The target is an IrrE N-terminal-like domain-containing protein from Actinomycetes.

Target sequence: MDTPHPWRWLRDHHPHVLLHWHDLPPGYRGTTDGHSNIWMRRRLVQRERRSTLAHELEHIRRNHRGCQREAVERVVRHHAARWLLPDLGVVLDAVVWARGDFEHAAEELWVDRATVLARLDLRHLHPAEKTLVQRRIDDMVQEMA

Starting minibinder sequence: MPPIVLMQGKSPEETKEEAKELKKQVEEFGNPGVKILILGLDEEEKSEEDREMIKRLKKKVLKNLREERKKFKGKDPEYVKLLDFYIKIYEN

In silico complex, binder last:
Amino acid sequence: MDTPHPWRWLRDHHPHVLLHWHDLPPGYRGTTDGHSNIWMRRRLVQRERRSTLAHELEHIRRNHRGCQREAVERVVRHHAARWLLPDLGVVLDAVVWARGDFEHAAEELWVDRATVLARLDLRHLHPAEKTLVQRRIDDMVQEMA
Amino acid sequence: MPPIVLMQGKSPEETKEEAKELKKQVEEFGNPGVKILILGLDEEEKSEEDREMIKRLKKKVLKNLREERKKFKGKDPEYVKLLDFYIKIYEN
């Protein structure tokens, strides 16, 4: 079964997109014009590059042009996170293992912290998923007390 | 053809290490590689083919950025600011 690999997706579905490694304005890890170019901040670590590329590819898949409103960005973050982290149980296992340290969980999952948070965002979870997340987090907190 | 990365060169050692690490990341799981073209460093060491590719790609990127800026001028000031940032990079 294929591991999610944004670089392979880029090659297979968007072969004419150019990648640009530059210093970016503060607050940007990546950006895209939505069709031909992706700009990535320099000196990101592997898991951050993987996460940022997936996020920008989601903008391209959706044909987003220009800057997007925050509600749209939340949807993009969620879908990229679901792509990179399809198994919610695996994500919750990592968070419990890391004792609620989302940065350490993200390192274990080979993504950035924002991707873990987006995957667990209750606003975008199916009701059964919400219940599972809440139960697993409550159990973890009780054991830590 | 592998995906193309235009990497802005700064510190030679830091830039070469970043390029090496990126190639490893892309190739580590049996996936296709990436072609990295480093801008602004070691110009005499580049092949003539790579120098021509860089020249062609920069020209194409500038054209696309200017066209996009024209479309969004007066409509999306944050986006235009980003486009101006990138245009300035590639004009040099």

All structures and outcomes here are computed predictions, not measurements, and real binding may differ.

## Mutant 1

Binder Leu65, in helix 2, rests against target Trp39. Does L65M outperform its parent, the starting design?

Result: No, it is predicted to underperform. Met65 still meets Trp39, but binder Tyr79 and Phe85 lose target Cys67 and Leu24, respectively. Branched leucine may brace this region better than flexible methionine.

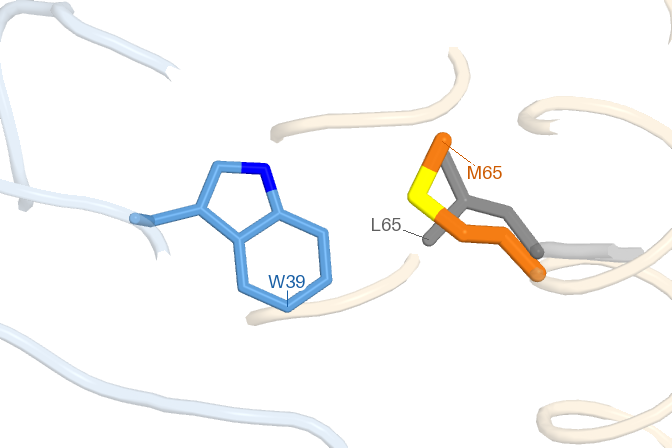
L65M beside target Trp39, with the old side chain gray, the new one orange and the target blue. Dashes in these pictures mark polar contacts in a single prediction; some don't hold up in repeat predictions, and the text doesn't count them.

## Mutant 2

Binder Asn64, in helix 2, has no lasting target contact. Would N64Q hurt binding?

Result: No, it is expected to help. Gln64 hydrogen-bonds to target Asn37, probably because the extra methylene brings its amide within reach. This mutant becomes the parent.

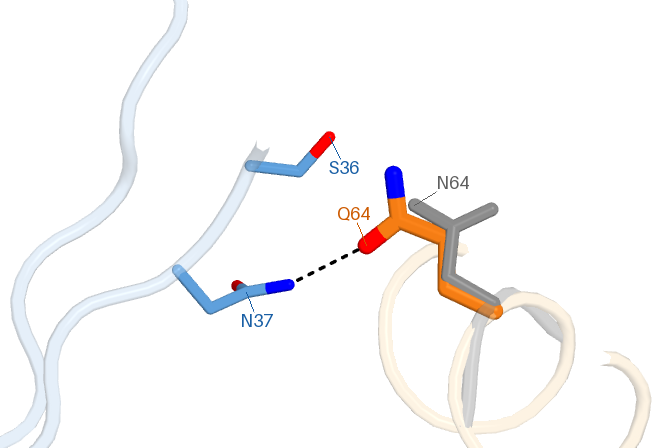
N64Q near target Ser36 and Asn37.

## Mutant 3

Binder Leu6, in strand 1, touches target Leu18 and pairs its backbone with Leu19 and Trp21. Binder Val26, in helix 1, touches target Trp7. Can L6G/V26F be regarded as beneficial?

Result: No, it is predicted to be highly detrimental. The binder shifts, Gly6 disengages, and Phe26 meets target Trp7, Leu19 and Trp21. Glycine may loosen the strand, though neither replacement is tested alone.

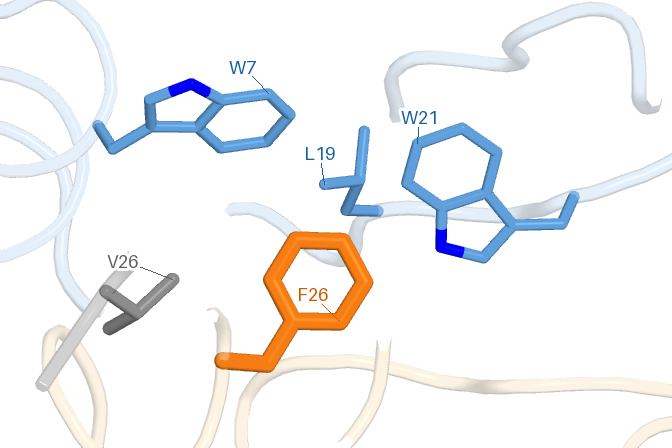
V26F, with the binders overlaid, near target Trp7, Leu19 and Trp21.

## Mutant 4

Binder Gln25, in helix 1, lies against target Gln46 and Arg49, hydrogen-bonding to both. Tighter or looser binding after Q25E?

Result: Tighter, as modelled. Glu25 still touches Gln46, hydrogen-bonds to target Trp7 and forms a salt bridge with Arg49. A negative charge likely suits the arginine better than a neutral amide does. This mutant becomes the parent.

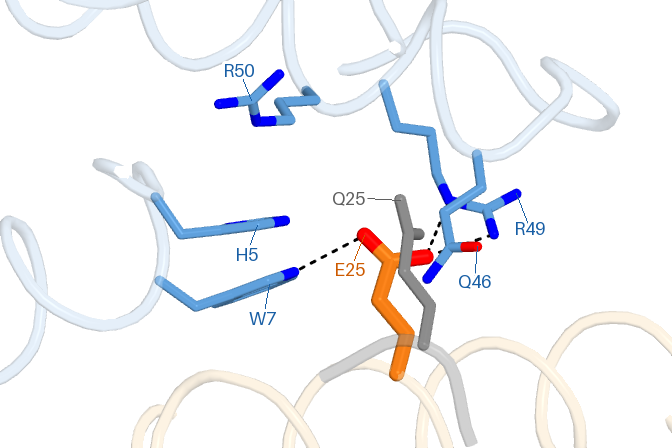
Q25E among target Trp7, Gln46 and Arg49.

## Mutant 5

Binder Glu25 pairs with target Arg49, while binder Leu57, in helix 2, touches target Leu18. What is the binding outcome of E25I/L57F?

Result: A predicted reduction. Phe57 keeps Leu18, and Ile25 touches target Trp7 and Gln46 but cannot form the salt bridge. That loss is a plausible cause, although L57F may contribute.

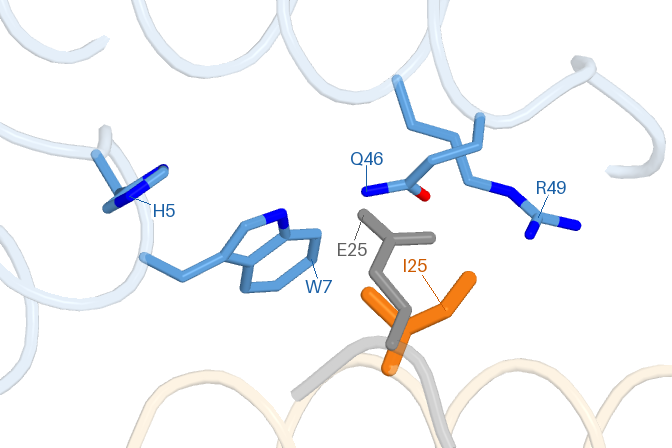
E25I near target Trp7, Gln46 and Arg49.

## Mutant 6

Binder Gln8, in strand 1, touches target His22 and hydrogen-bonds to Trp21, Asp23 and Arg42. Binder Phe85, in helix 3, covers target Asp23, Leu24 and Pro25. Does Q8V/F85V outperform the parent?

Result: No, they are predicted to perform alike, so the parent stays. Val8 only grazes Arg42, and Val85 has no lasting partner. The contacts do not explain why these losses are tolerated.

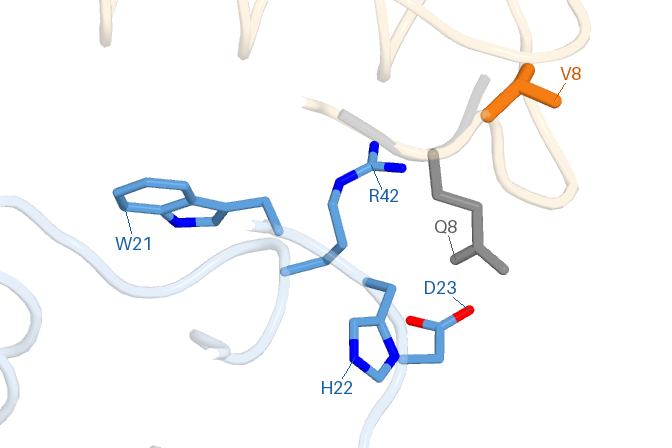
Q8V near target Trp21, His22, Asp23 and Arg42.

## Mutant 7

Binder Val5, in strand 1, sits against target Leu19 and Trp21. Would V5I hurt binding?

Result: No, the model suggests no real effect, and the parent stays. Ile5 touches the same pair, probably because it shares valine's beta-branched shape.

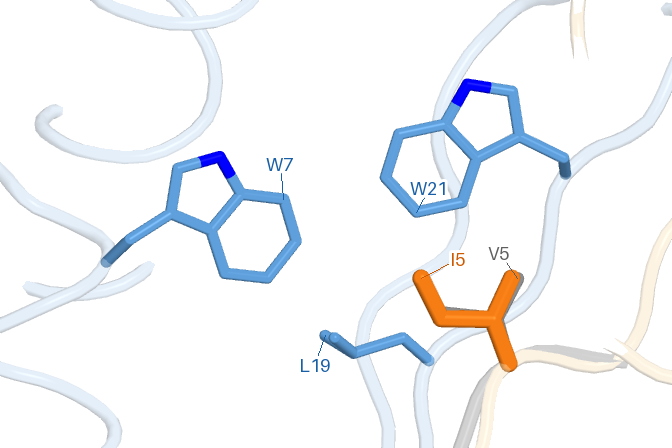
V5I beside target Trp7, Leu19 and Trp21.

## Mutant 8

Binder Val26 leans on target Trp7. Can V26Y be regarded as beneficial?

Result: No, it is predicted to be inconsequential and is not kept. Tyr26 still contacts Trp7, so the site seems to accept a ring without rewarding it.

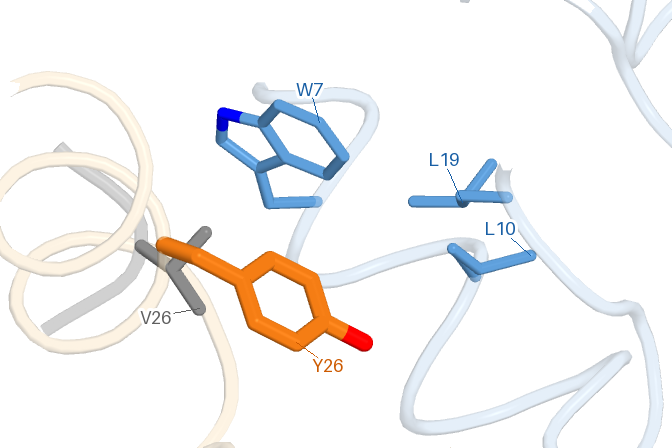
V26Y near target Trp7, Leu10 and Leu19.

## Mutant 9

Binder Leu6 touches target Leu18 and makes backbone hydrogen bonds with Leu19 and Trp21. Tighter or looser binding after L6Y?

Result: Neither, in the prediction, and the parent stays. Tyr6 gives up those interactions and lies against target Trp21 and Arg42. New contacts from the ring and the binder's N-terminus may compensate.

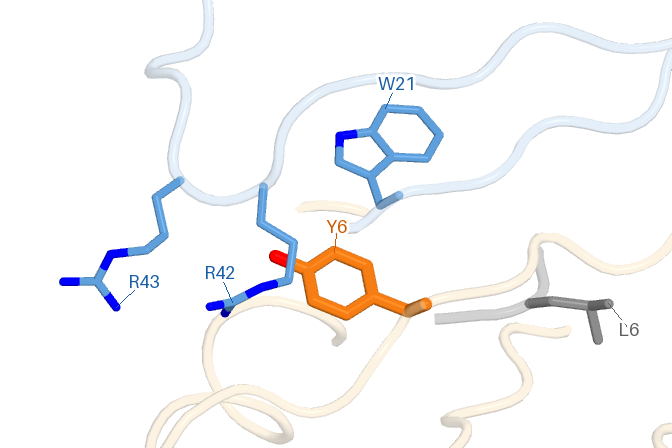
L6Y, with the binders overlaid, near target Trp21, Arg42 and Arg43.

## Mutant 10

Binder Val5 nestles against target Leu19 and Trp21. What is the binding outcome of V5M?

Result: A computed reduction. Met5 loses both partners and the binder shifts. Since isoleucine is tolerated, this position may prefer beta-branched side chains, which favor strand conformations.

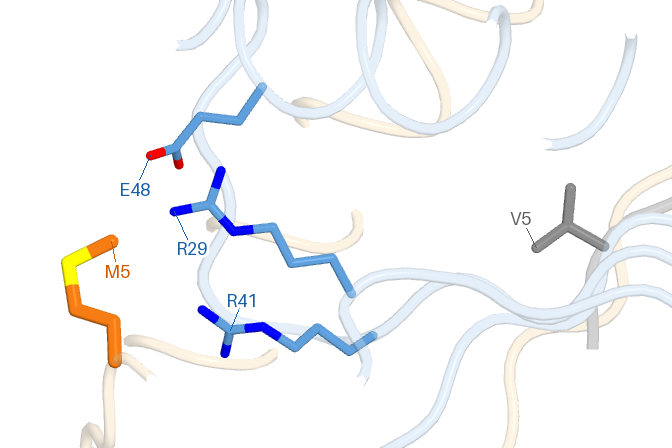
V5M, with the binders overlaid, near target Arg29, Arg41 and Glu48.

## Mutant 11

Binder Pro32, in a loop, has no lasting target contact in the parent, while binder Gln64 hydrogen-bonds to target Asn37. Does P32W/Q64S outperform the parent?

Result: No, it is predicted to underperform badly. The binder cannot be placed reliably, so its contacts are unknown. Losing proline's rigidity, adding bulk or shortening the side chain at 64 could each matter.

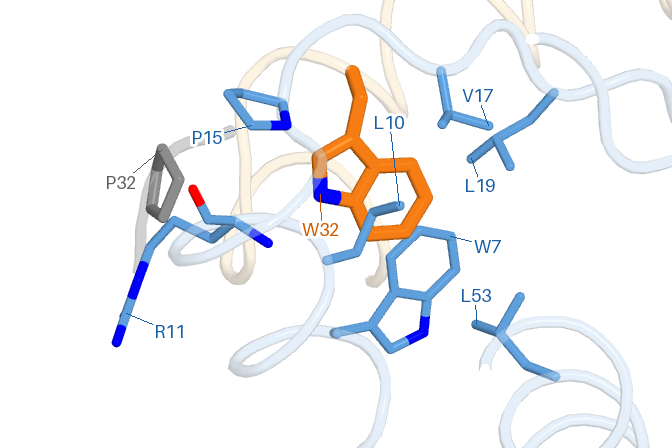
P32W, laid onto the parent's pose, near target Trp7, Leu10 and Arg11.

## Mutant 12

Binder Met1, at the N-terminus, has no persistent partner, and binder Val5 touches target Leu19 and Trp21. Would M1G/V5I hurt binding?

Result: No, it is actually predicted to help. Gly1 just brushes target Pro15, and Ile5 keeps valine's partners. V5I alone is neutral in this parent, which points to M1G or the combination, though the contacts offer no clear reason. This mutant becomes the parent.

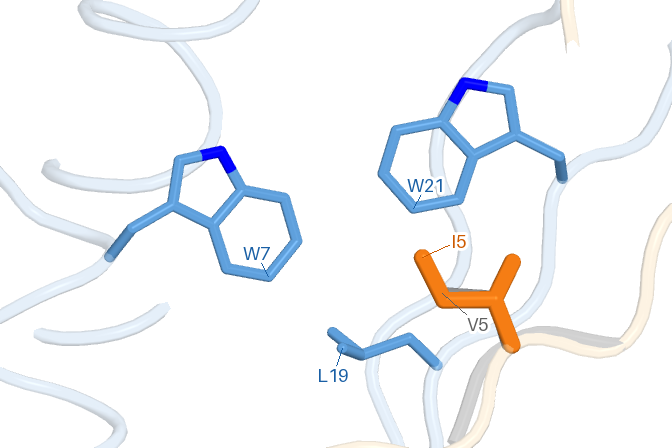
V5I near target Trp7, Leu19 and Trp21.

## Mutant 13

Binder Glu18, in helix 1, forms a salt bridge with target Arg42 and hydrogen-bonds to the Arg43 backbone. Can E18Q be regarded as beneficial?

Result: No, it is modelled as detrimental. Gln18 makes only a hydrogen bond to Arg42, and binder Thr15 loses its hold on that arginine. The charge probably helps position Arg42 for both residues.

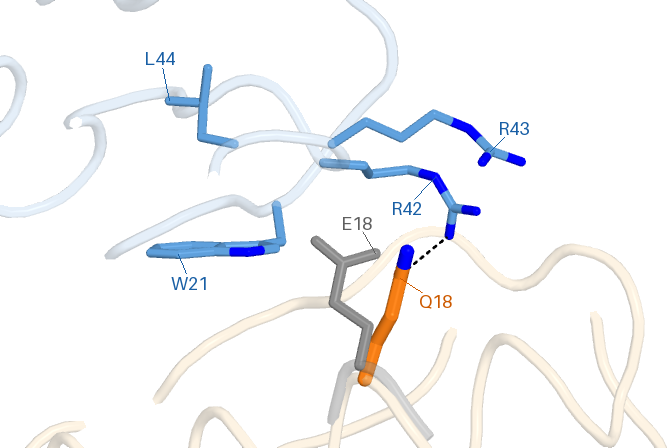
E18Q near target Trp21, Arg42 and Arg43.

## Mutant 14

Binder Met7, in strand 1, rests on target Trp21. Tighter or looser binding after M7F?

Result: Neither is expected, and the parent stays. Phe7 keeps Trp21 and also reaches target Arg42, but hydrogen bonds lost elsewhere, to target His22 and Asp23, may offset the gain.

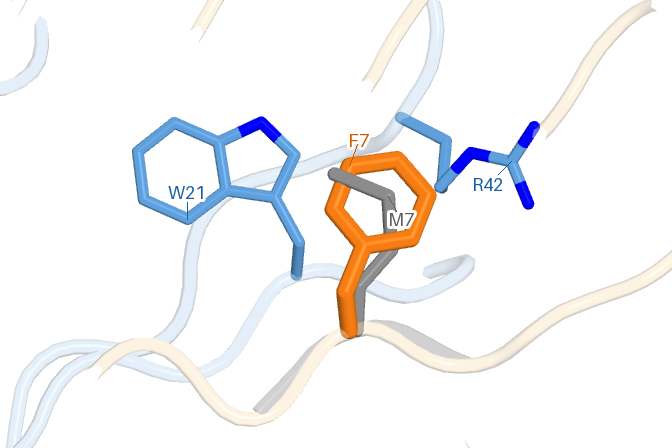
M7F beside target Trp21 and Arg42.

## Mutant 15

Binder Tyr86, in helix 3, touches target Leu24 and Trp39 and hydrogen-bonds to Thr31. What is the binding outcome of Y86W?

Result: No meaningful shift is predicted, so Tyr86 stays. Trp86 keeps both hydrophobic partners and swaps the Thr31 bond for contact with target His22, apparently an even trade.

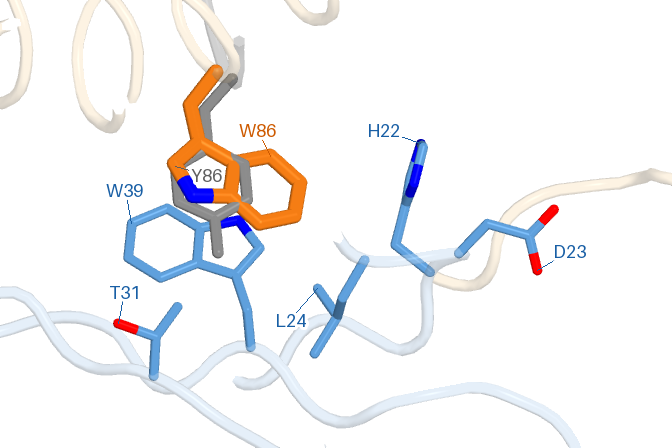
Y86W among target His22, Leu24, Thr31 and Trp39.

## Mutant 16

Binder Glu25 engages target Trp7, Gln46 and Arg49, while binder Tyr79, in helix 3, covers target Gly66 and Cys67. Does E25L/Y79F outperform the parent?

Result: No, it is predicted to fall far short. Phe79 keeps both contacts. Leu25 touches target Trp7, Gln46 and Trp110 but forfeits the salt bridge and the hydrogen bond to Trp7. As in mutant 5, the missing carboxylate is a likely cause, though its effect is not isolated here.

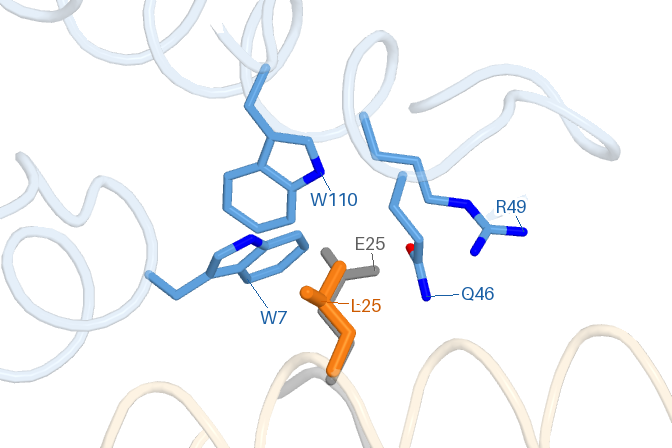
E25L near target Trp7, Gln46, Arg49 and Trp110.

## Mutant 17

Binder Phe29, in a loop, lies against target His5, Trp7 and Trp110. Would F29E hurt binding?

Result: Yes, it is predicted to hurt. Glu29 touches Trp7 and hydrogen-bonds to its backbone, but loses His5 and Trp110. This aromatic patch probably suits a ring better than a charge.

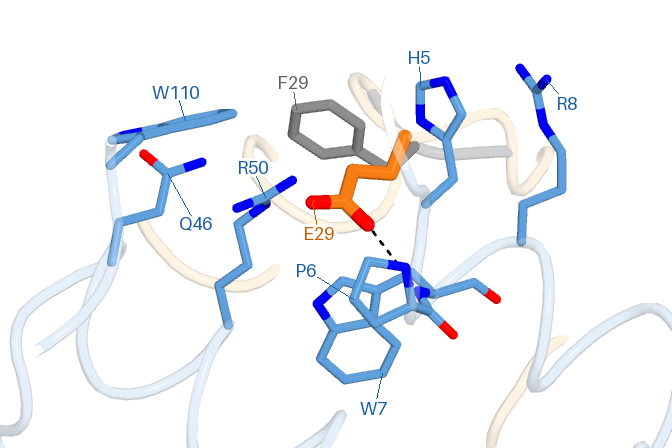
F29E among target His5, Trp7 and Trp110.

## What the predictions favor

The best design is mutant 12, which carries M1G/V5I/Q25E/N64Q and is predicted to bind far better than the starting design.

Final sequence: GPPIILMQGKSPEETKEEAKELKKEVEEFGNPGVKILILGLDEEEKSEEDREMIKRLKKKVLKQLREERKKFKGKDPEYVKLLDFYIKIYEN

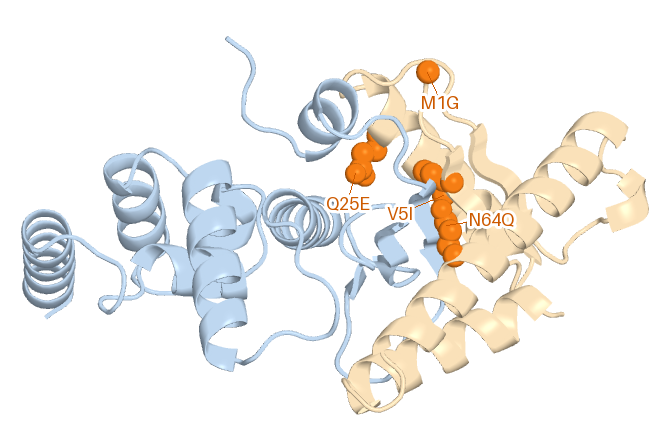
The final complex, with the target pale blue, the binder pale orange and side chains that differ from the start as orange spheres.

The predictions favor a binder whose residues 4 to 8 form a strand along target Leu18 to His22, with valine or isoleucine at position 5. Helix 1 does best with acidic side chains facing the target's arginines, especially Glu18 at Arg42 and Glu25 at Arg49. Nearby, binder Phe29 suits the aromatic patch around target Trp7.

In helix 2, the preferences are glutamine at 64, long enough to reach target Asn37, and leucine at 65 against target Trp39. Helix 3 supplies largely aromatic contacts, with tyrosine or tryptophan acceptable at 86. Adding a ring at binder position 6, 7 or 26 alone brings no predicted gain.

The replacements to avoid are methionine at 5 or 65, loss of the negative charge at 18 or 25, and glutamate at 29. L6G/V26F and P32W/Q64S are also strongly disfavored, though each is assessed only as a pair.